Mutating an antibody Fv against a PA2169 family protein

The target is a PA2169 family four-helix-bundle protein from Acidipila sp. EB88: MAENIDHEKVKATLSKLVDVLKDSHKGFTELGKHIKDEPTRLFFLKETQERANFAGELENELHRLGVADVHQSGMVSGTLHRAWGELKANLGGGDHALLATAEQGEDVAKKAYKLALEEHLPADIRDVLTRQQTHIVASHDRVRDLRDAKVSS

The starting binder, with heavy (HC) and light (LC) chains each numbered sequentially: VH: QVQLVQSGAEVKETGESLNISCKVSGNSFYRYDISWVRQMPGNGLEWMGRIALYYNFINYRPSFQGHVTISADKSTSTAYLQWRSLKASDTAMYYCAREDTSPSSSGYFNNGYDIWGQGTMVTVSS VL: EIVMTQSPLTLPVTPGAPASISCRSSQSLERKWWPPRLDWYLQKPGQSPQLLIYLGSIRASGVPDRFSGSGSGTDFTLKISRVEAEDVGVYYCMQGLPNLDFGQGTRLEIK

Predicted starting complex, target first:
């Protein structure tokens, strides 16, 4: 392909998504410790692993573009507030509140991927992000459905 | 079967230019990272820089920045290491090596530099 | 730049005996969710380097199981359970993120 790749745009886009994924990873980890319903807890454990895997895929591409991976702890104050902002307040509120918090976090992740995919990106990067997006949308919908099932019980 | 075939040995004088090549066989040239590695006589391996072919992105070890140029020609599946003005201290064996950046079944992408060229000996006389 | 320090620099070994080579990095190579990007290479006399171990512990295709890699943080080890004559050469560790940094090499010799 003779297309020019804007390396700084790719770095910025992937770095933002890595931060979102790390926050999702933290979110599912912490909420999962408090989920009482076993199938829901196992689902959260799976999502924890999937988000770590997704972050690693994007970090690998960042490394190929010369971005160092050391000392990264994720965006704690900014991104956590936007994606998982009610996490701490809802840890004692039962499974419905935990699922509502997760749904809010997942909705932010969905939006971040939608915006990223509106940018001009190299084909292989678009393929990775599309696959990750598909999973995140399914996860969001599953969280919403589990949340709504708790209300009806 | 990926093979890296390097250009032949070179005998040069200080101040001369030089371009050595690394021709890559195989179908996925654009997905490879190609590194150049120097080995001075009697010494160990020293990474000089890398071209991530998919991104057309070049990363140099700082000590080589400005002294050498790494490039590639995708139409010929060839990577290059170039000097505009050789120094006697450039006398060394030069290797190219590729890392396949394709995802593995385990989800890890750092597969190591598993294929190396045969080396190009460069001798620079003062 | 990450400095990679190997020990010993010369390792004489009786055929059939085990060997162990240490590699220490100047800063941690730990990644939160993935193995450290730490490779081992062997350069036999007169040959190009060849990959033995990548990601700390994974053997490359065709590498005998007498070779194993381990370690974490700043300390990594290559072990050869039974040294054979074909194992003679110089062993290098390398960290690969984002720049590549080789250790100074360990020359394995049969005594």
């Amino acid at each position: 392909m003779a297309e020019n790749i804007d390396h700084e745009k790719v770095k910025a886009t992937l770095s933002k998504l890595v931060d979102v994924l790390k926050d999702s990873h933290k979110g599912f980890t912490e909420l999962g410790k408090h989920i009482k319903d076993e199938p829901t807890r196992l689902f959260f454990l799976k999502e924890t692993q999937e988000r770590a895997n997704f972050a690693g895929e994007l970090e690998n591409e960042l490394h190929r573009l010369g971005v160092a991976d050391v000392h990264q702890s994720g965006m704690v104050s900014g991104t956590l507030h936007r994606a998982w902002g009610e996490l701490k307040a809802n840890l004692g509120g039962g499974d419905h509140a935990l699922l509502a918090t997760a749904e809010q976090g997942e909705d932010v992740a969905k939006k971040a991927y939608k915006l990223a995919l509106e940018e001009h990106l190299p084909a292989d990067i678009r393929d990775v992000l599309t696959r990750q997006q598909t999973h995140i949308v399914a996860s969001h919908d599953r969280v919403r459905d589990l949340r709504d099932a708790k209300v009806s019980s | 079967q990926v093979q890296l075939v390097q250009s032949g040995a070179e005998v040069k004088e200080t101040g001369e230019s030089l371009n050595i090549s690394c021709k890559v066989s195989g179908n996925s040239f654009y997905r490879y990272d190609i590194s150049w590695v120097r080995q001075m006589p009697g010494n160990g391996l020293e990474w000089m820089g890398r071209i991530a072919l998919y991104y057309n992105f070049i990363n140099y070890r700082p000590s080589f920045q400005g002294h050498v140029t790494i490039s590639a020609d995708k139409s010929t599946s060839t990577a290059y290491l170039q000097w505009r003005s050789l120094k006697a201290s450039d006398t060394a064996m030069y290797y190219c090596a590729r890392e396949d950046t394709s995802p593995s079944s385990s989800g890890y992408f750092n597969n190591g530099y598993d294929i190396w060229g045969q080396g190009t000996m460069v001798t620079v006389s003062s | 730049e990450i400095v990679m320090t190997q020990s010993p620099l010369t390792l004489p070994v009786t055929p059939g005996a085990p060997a162990s080579i240490s590699c220490r990095s100047s800063q941690s190579l730990e990644r939160k969710w993935w193995p450290p990007r730490l490779d081992w290479y062997l350069q036999k006399p007169g040959q190009s380097p060849q990959l033995l171990i990548y990601l700390g512990s994974i053997r490359a295709s065709g590498v005998p199981d007498r070779f194993s890699g381990s370690g974490s943080g700043t300390d990594f080890t290559l072990k050869i359970s039974r040294v054979e004559a074909e194992d003679v050469g110089v062993y290098y560790c390398m960290q690969g993120l984002p720049n590549l940094d080789f250790g100074q090499g360990t020359r394995l010799e049969i005594k």

All structures and binding effects here are computed, not measured, and may be mistaken.

Variant 1. We begin with HC p.Phe57Tyr and LC p.Lys32Glu. HC Phe57 rests against target His7 and Leu65, while LC Lys32 grazes target His25. With both mutations, the binder is predicted to bind more avidly, and it becomes our template, the design to beat. HC Tyr57 keeps its packing and adds a hydrogen bond to the Leu65 backbone. LC Glu32 forms a salt bridge with target Lys22 and leans on His71. Either the added hydroxyl or the reversed charge could be responsible.

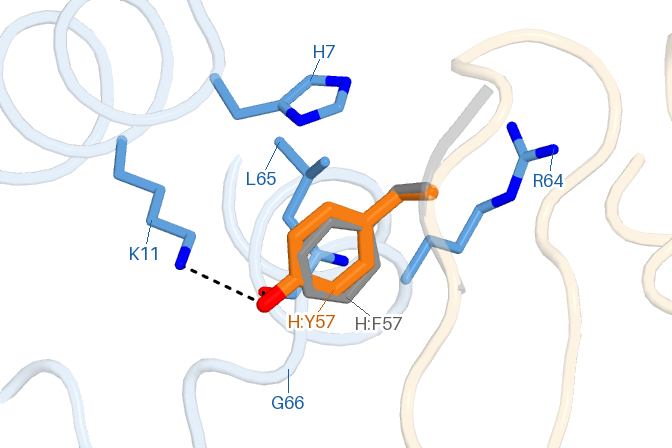
HC p.Phe57Tyr near target His7, Leu65 and Gly66, with the old side chain gray, the new one orange and target residues blue. The close-ups each come from a single predicted structure, whose polar contacts are dashed; the text follows the consensus of the predictions, so the two can differ.

Variant 2. Next comes HC p.Arg31Glu/p.Arg50Asn. HC Arg31 pairs with target Glu61, close to the like charge of Arg64, and HC Arg50 brushes target His63 and Arg64. The predicted verdict is a large loss. No reliable pose emerges. A carboxylate facing Glu61 could be repelled, but we cannot separate the two mutations.

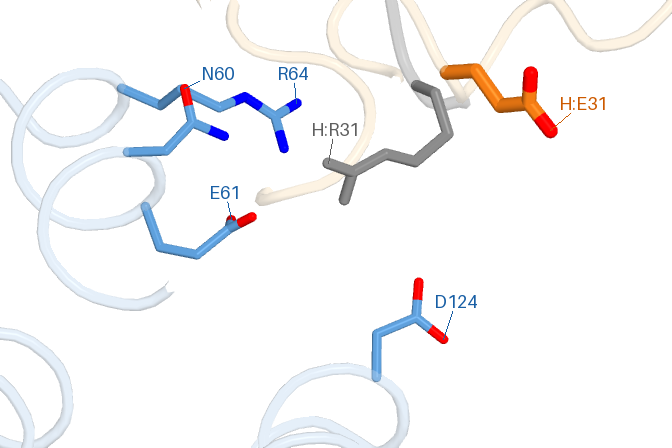
HC p.Arg31Glu overlaid on the template's pose, near target Glu61, Arg64 and Asp124.

Variant 3. Now take HC p.Arg31Ala/p.Tyr54Leu. HC Arg31 has its bridge to target Glu61, and HC Tyr54 lies against target Pro122 and Asp124, hydrogen-bonding to the latter's backbone. Introducing this pair is expected to lower binding sharply. The binder finds no convincing placement, perhaps because neither replacement can make the original polar contact.

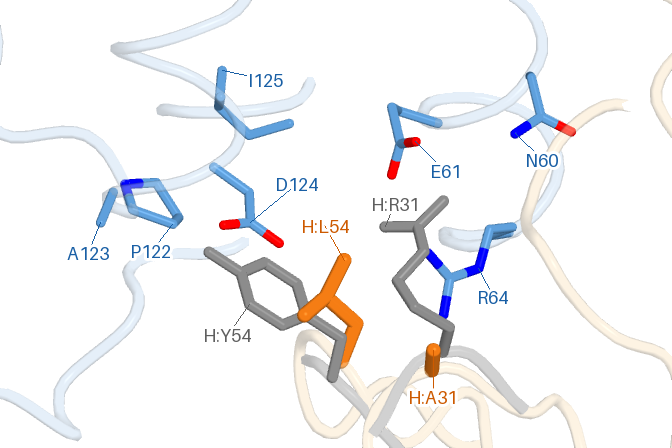
HC p.Arg31Ala/p.Tyr54Leu overlaid on the template's pose, near target Glu61, Pro122 and Asp124.

Variant 4. LC p.Gly96Ser alters a CDR-L3 residue with no stable target contact. If tested, it should come out ahead of the template, so we carry it forward. The serine only skims target His63, and LC Leu97 leaves that residue. However, HC Arg50 and HC Ala52 now pack against target Arg64, with Arg50 also bonding to its backbone. The benefit may be indirect, from a less flexible loop reseating the interface.

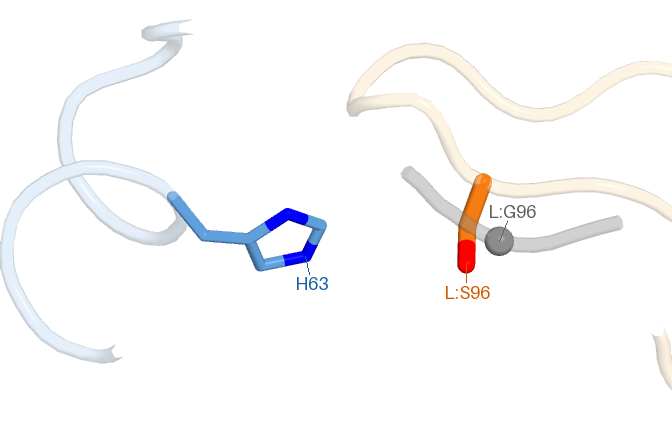
LC p.Gly96Ser beside target His63.

Variant 5. Consider LC p.Arg37Ser/p.Pro98Ser. Both original residues touch target His63, and the proline also covers Gly66, Val67 and Ala68. With the serines in place, the modelled binder badly underperforms the template. It docks differently, with LC Ser98 hydrogen-bonding to target Glu57 and Arg131 and LC Ser37 just reaching Asn53. The small polar side chains probably cannot replace the packing around His63.

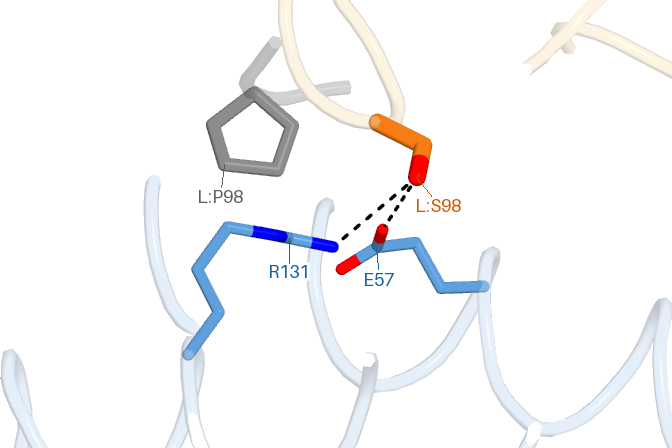
LC p.Pro98Ser near target Glu57 and Arg131, with the template overlaid on the variant's pose.

Variant 6. HC p.Tyr54Phe removes only the hydroxyl from the residue that contacts target Pro122 and Asp124 and bonds to the Asp124 backbone. Predicted affinity is severely compromised. Phenylalanine cannot make a side-chain hydrogen bond, but without a trustworthy pose we cannot say that this explains the loss.

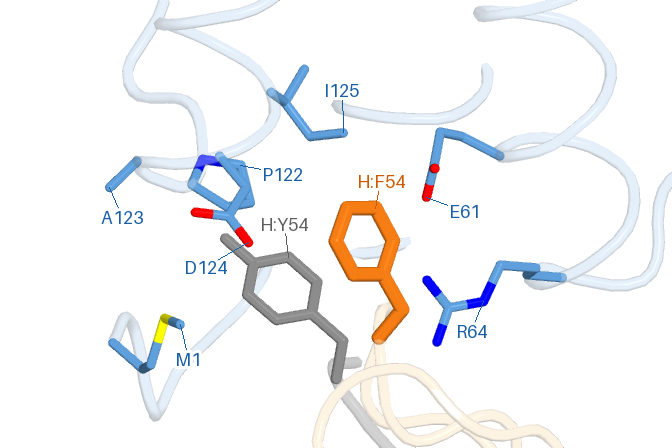
HC p.Tyr54Phe overlaid on the template's pose, near target Pro122, Ala123 and Asp124.

Variant 7. We turn to HC p.Asp33Ser and LC p.Arg31Lys. HC Asp33 forms a salt bridge with target Arg64, and LC Arg31 packs and pairs with target Asp69. With these mutations, the binder is predicted to bind far less avidly. No dependable pose results. Serine gives up the charge facing Arg64, while lysine keeps its charge but lacks arginine's flat, many-donor tip; either could matter.

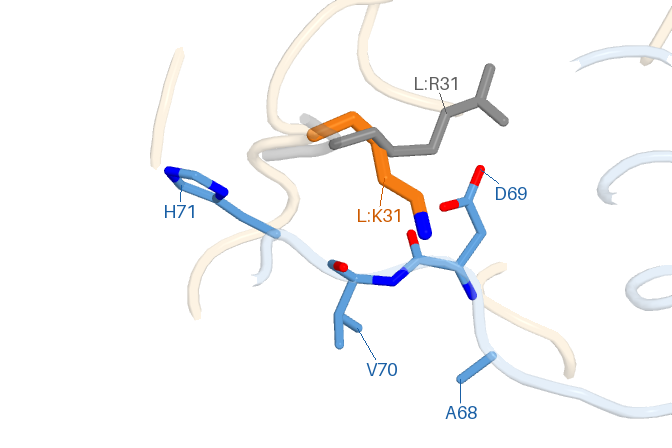
LC p.Arg31Lys overlaid on the template's pose, near target Asp69 and His71.

Variant 8. In HC p.Tyr32Trp/p.Arg50Tyr, the old tyrosine hardly reaches target Arg64, whereas the arginine packs against it and bonds to the His63 and Arg64 backbone. The computed verdict is neutral, and the template stays. HC Trp32 makes no lasting contact, and HC Tyr55 loses target Ile125. HC Tyr50 reproduces the arginine's contacts, suggesting that reach and hydrogen bonding count for more here than charge.

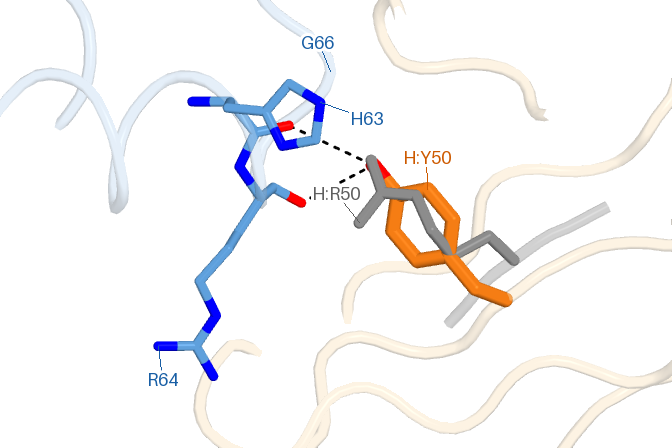
HC p.Arg50Tyr near target His63, Arg64 and Gly66.

Variant 9. Here we have HC p.Thr101Tyr and LC p.Glu32Met. HC Thr101 sits against target Arg64 and bonds to Asn60 through its own backbone; LC Glu32 now bridges target Lys22 and Lys26. Introducing both should lower binding greatly. The pose shifts, HC Tyr101 meets target Lys46, and LC Met32 touches Lys22 and His71 without charge pairing. HC Arg50 and LC Trp34 also lose packing. Added bulk, lost charge or both may be to blame.

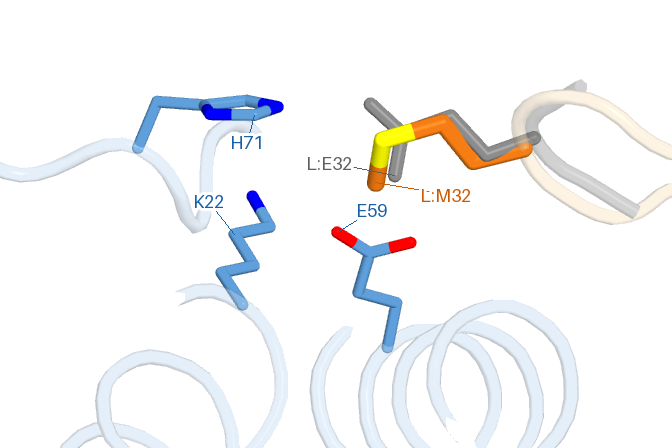
LC p.Glu32Met near target Lys22 and His71, with the template overlaid on the variant's pose.

Variant 10. HC p.Tyr54Leu/p.Asn56Ala replaces the tyrosine at target Pro122 and Asp124 and an asparagine that grazes target His7. If tested, it should fall far behind the template. We get no credible pose. The leucine, shared with variant 3, is the likelier cause, though it is never tried alone.

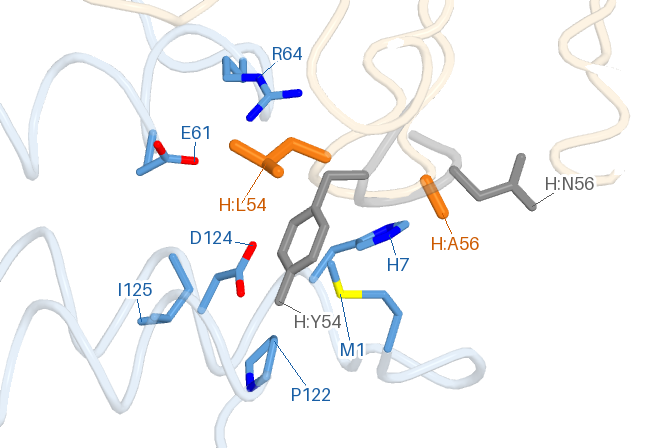
HC p.Tyr54Leu/p.Asn56Ala overlaid on the template's pose, near target His7, Pro122 and Asp124.

Variant 11. Now consider LC p.Trp33Phe/p.Leu97Thr. The tryptophan lies across target Lys22, His25, Ala52 and Ala55, and the leucine brushes target Ala68 and Asp69. With these in place, the modelled binder outbinds the template and replaces it. LC Phe33 covers the same patch, so a smaller ring seems sufficient, and LC Thr97 packs against target Val70. HC Glu99 gains a salt bridge to target Arg64 and LC Arg31 a hydrogen bond to Asn60, although HC Arg50 loses its packing and bond to Arg64. The gain may lie in this rearrangement, which we cannot assign to either mutation.

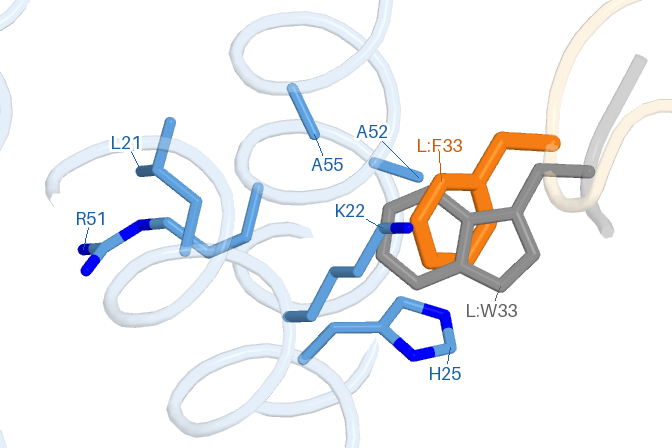
LC p.Trp33Phe near target Lys22, His25, Ala52 and Ala55.

Variant 12. HC p.Tyr32Asp changes a residue that by now has no steady contact. Predicted affinity is essentially unaltered, so we keep the template. The aspartate also stays clear of the target, which probably explains the tolerance. Elsewhere, LC Trp34 picks up target Ala52 and Asn53, while the HC Glu99 bridge disappears.

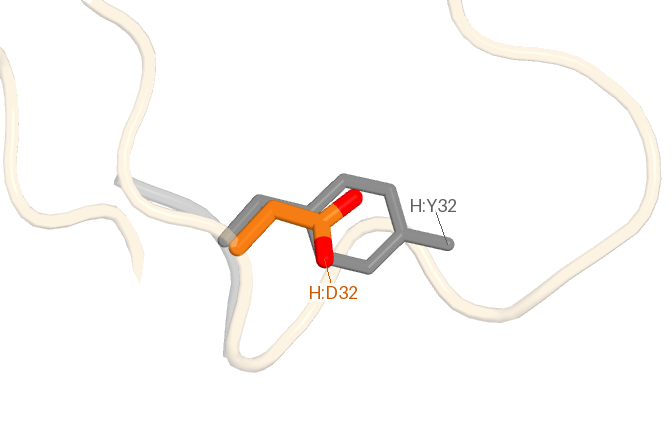
HC p.Tyr32Asp, with no target residue near enough to draw.

Variant 13. Take HC p.Tyr54Ile with LC p.Leu100Tyr. HC Tyr54 packs against target Pro122 and Asp124 and now bonds to the Ala123 and Asp124 backbone; LC Leu100 has no stable contact. This binder is predicted to bind less avidly. HC Ile54 retains the packing without the bonds, LC Tyr100 skims target His63, and HC Arg31 loses its bridge to target Glu61. These lost polar contacts may contribute, but neither mutation is isolated.

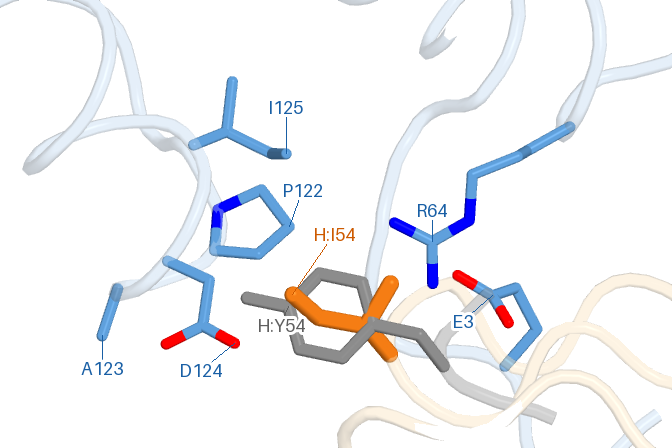
HC p.Tyr54Ile near target Pro122, Ala123 and Asp124.

Variant 14. HC p.Arg50Leu/p.Tyr54Trp replaces two residues that bond to target backbone, the arginine at His63 and the tyrosine at Ala123 and Asp124. The predicted verdict is a heavy loss. No clear pose forms. Leucine cannot supply the arginine's bond, and tryptophan may fit poorly.

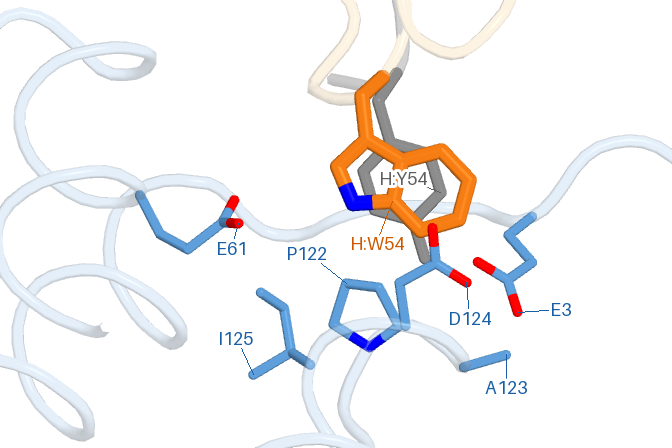
HC p.Tyr54Trp overlaid on the template's pose, near target Pro122, Ala123 and Asp124.

Variant 15. HC p.Tyr54Val puts a small, branched residue in place of the tyrosine contacting target Pro122, Ala123 and Asp124. Introducing it should leave binding about intact, and the template stands. The valine packs against target Arg64 instead, HC Tyr55 takes over Pro122, and HC Arg31 and HC Thr101 gain hydrogen bonds to Arg64. These contacts may compensate, even though the bridges from HC Arg31 to Glu61 and HC Glu99 to Arg64 go. The tyrosine's bonds therefore seem dispensable, and the contacts do not explain why phenylalanine fares so much worse.

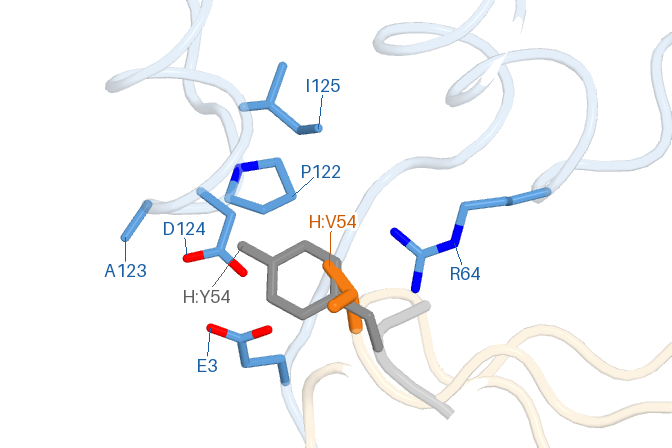
HC p.Tyr54Val near target Arg64, Pro122 and Asp124.

Our best design is variant 11, predicted to bind far better than the start, with a confidently modelled interface. It carries HC p.Phe57Tyr and LC p.Lys32Glu/p.Trp33Phe/p.Gly96Ser/p.Leu97Thr.

Its sequence is: VH: QVQLVQSGAEVKETGESLNISCKVSGNSFYRYDISWVRQMPGNGLEWMGRIALYYNYINYRPSFQGHVTISADKSTSTAYLQWRSLKASDTAMYYCAREDTSPSSSGYFNNGYDIWGQGTMVTVSS VL: EIVMTQSPLTLPVTPGAPASISCRSSQSLEREFWPPRLDWYLQKPGQSPQLLIYLGSIRASGVPDRFSGSGSGTDFTLKISRVEAEDVGVYYCMQSTPNLDFGQGTRLEIK

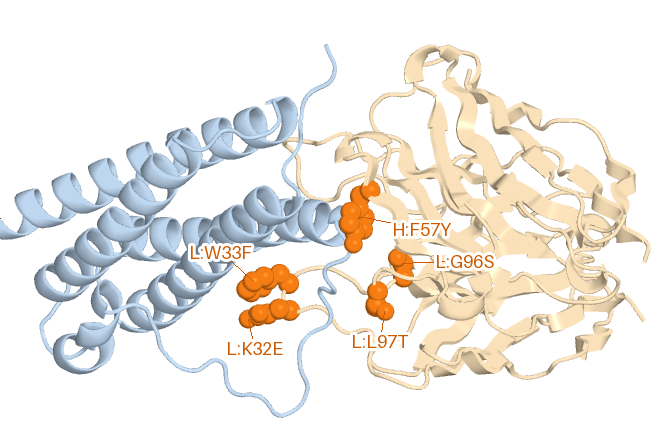
The final complex, with the target pale blue, the binder pale orange and mutated side chains as orange spheres.

So what does this target want? The predictions favor complementary charges: HC Asp33 and HC Glu99 at target Arg64, HC Arg31 at Glu61 and Asp124, LC Arg31 and LC Arg37 at Asp69, and LC Glu32 at Lys22. They favor aromatic packing from HC Tyr55 and HC Tyr57 around target Leu65, and from LC Phe33 over His25 and Ala52. Near target His63 and Val70, they favor serine, threonine and proline at LC 96 to 98, plus a long hydrogen-bond donor at HC 50.

HC 32 is permissive, whereas HC 54 is best left as tyrosine, with valine the only replacement that holds level. The predictions argue against phenylalanine there and, on the weaker evidence of paired mutations, against removing salt bridges, enlarging HC Thr101 or stripping away the packing around target His63.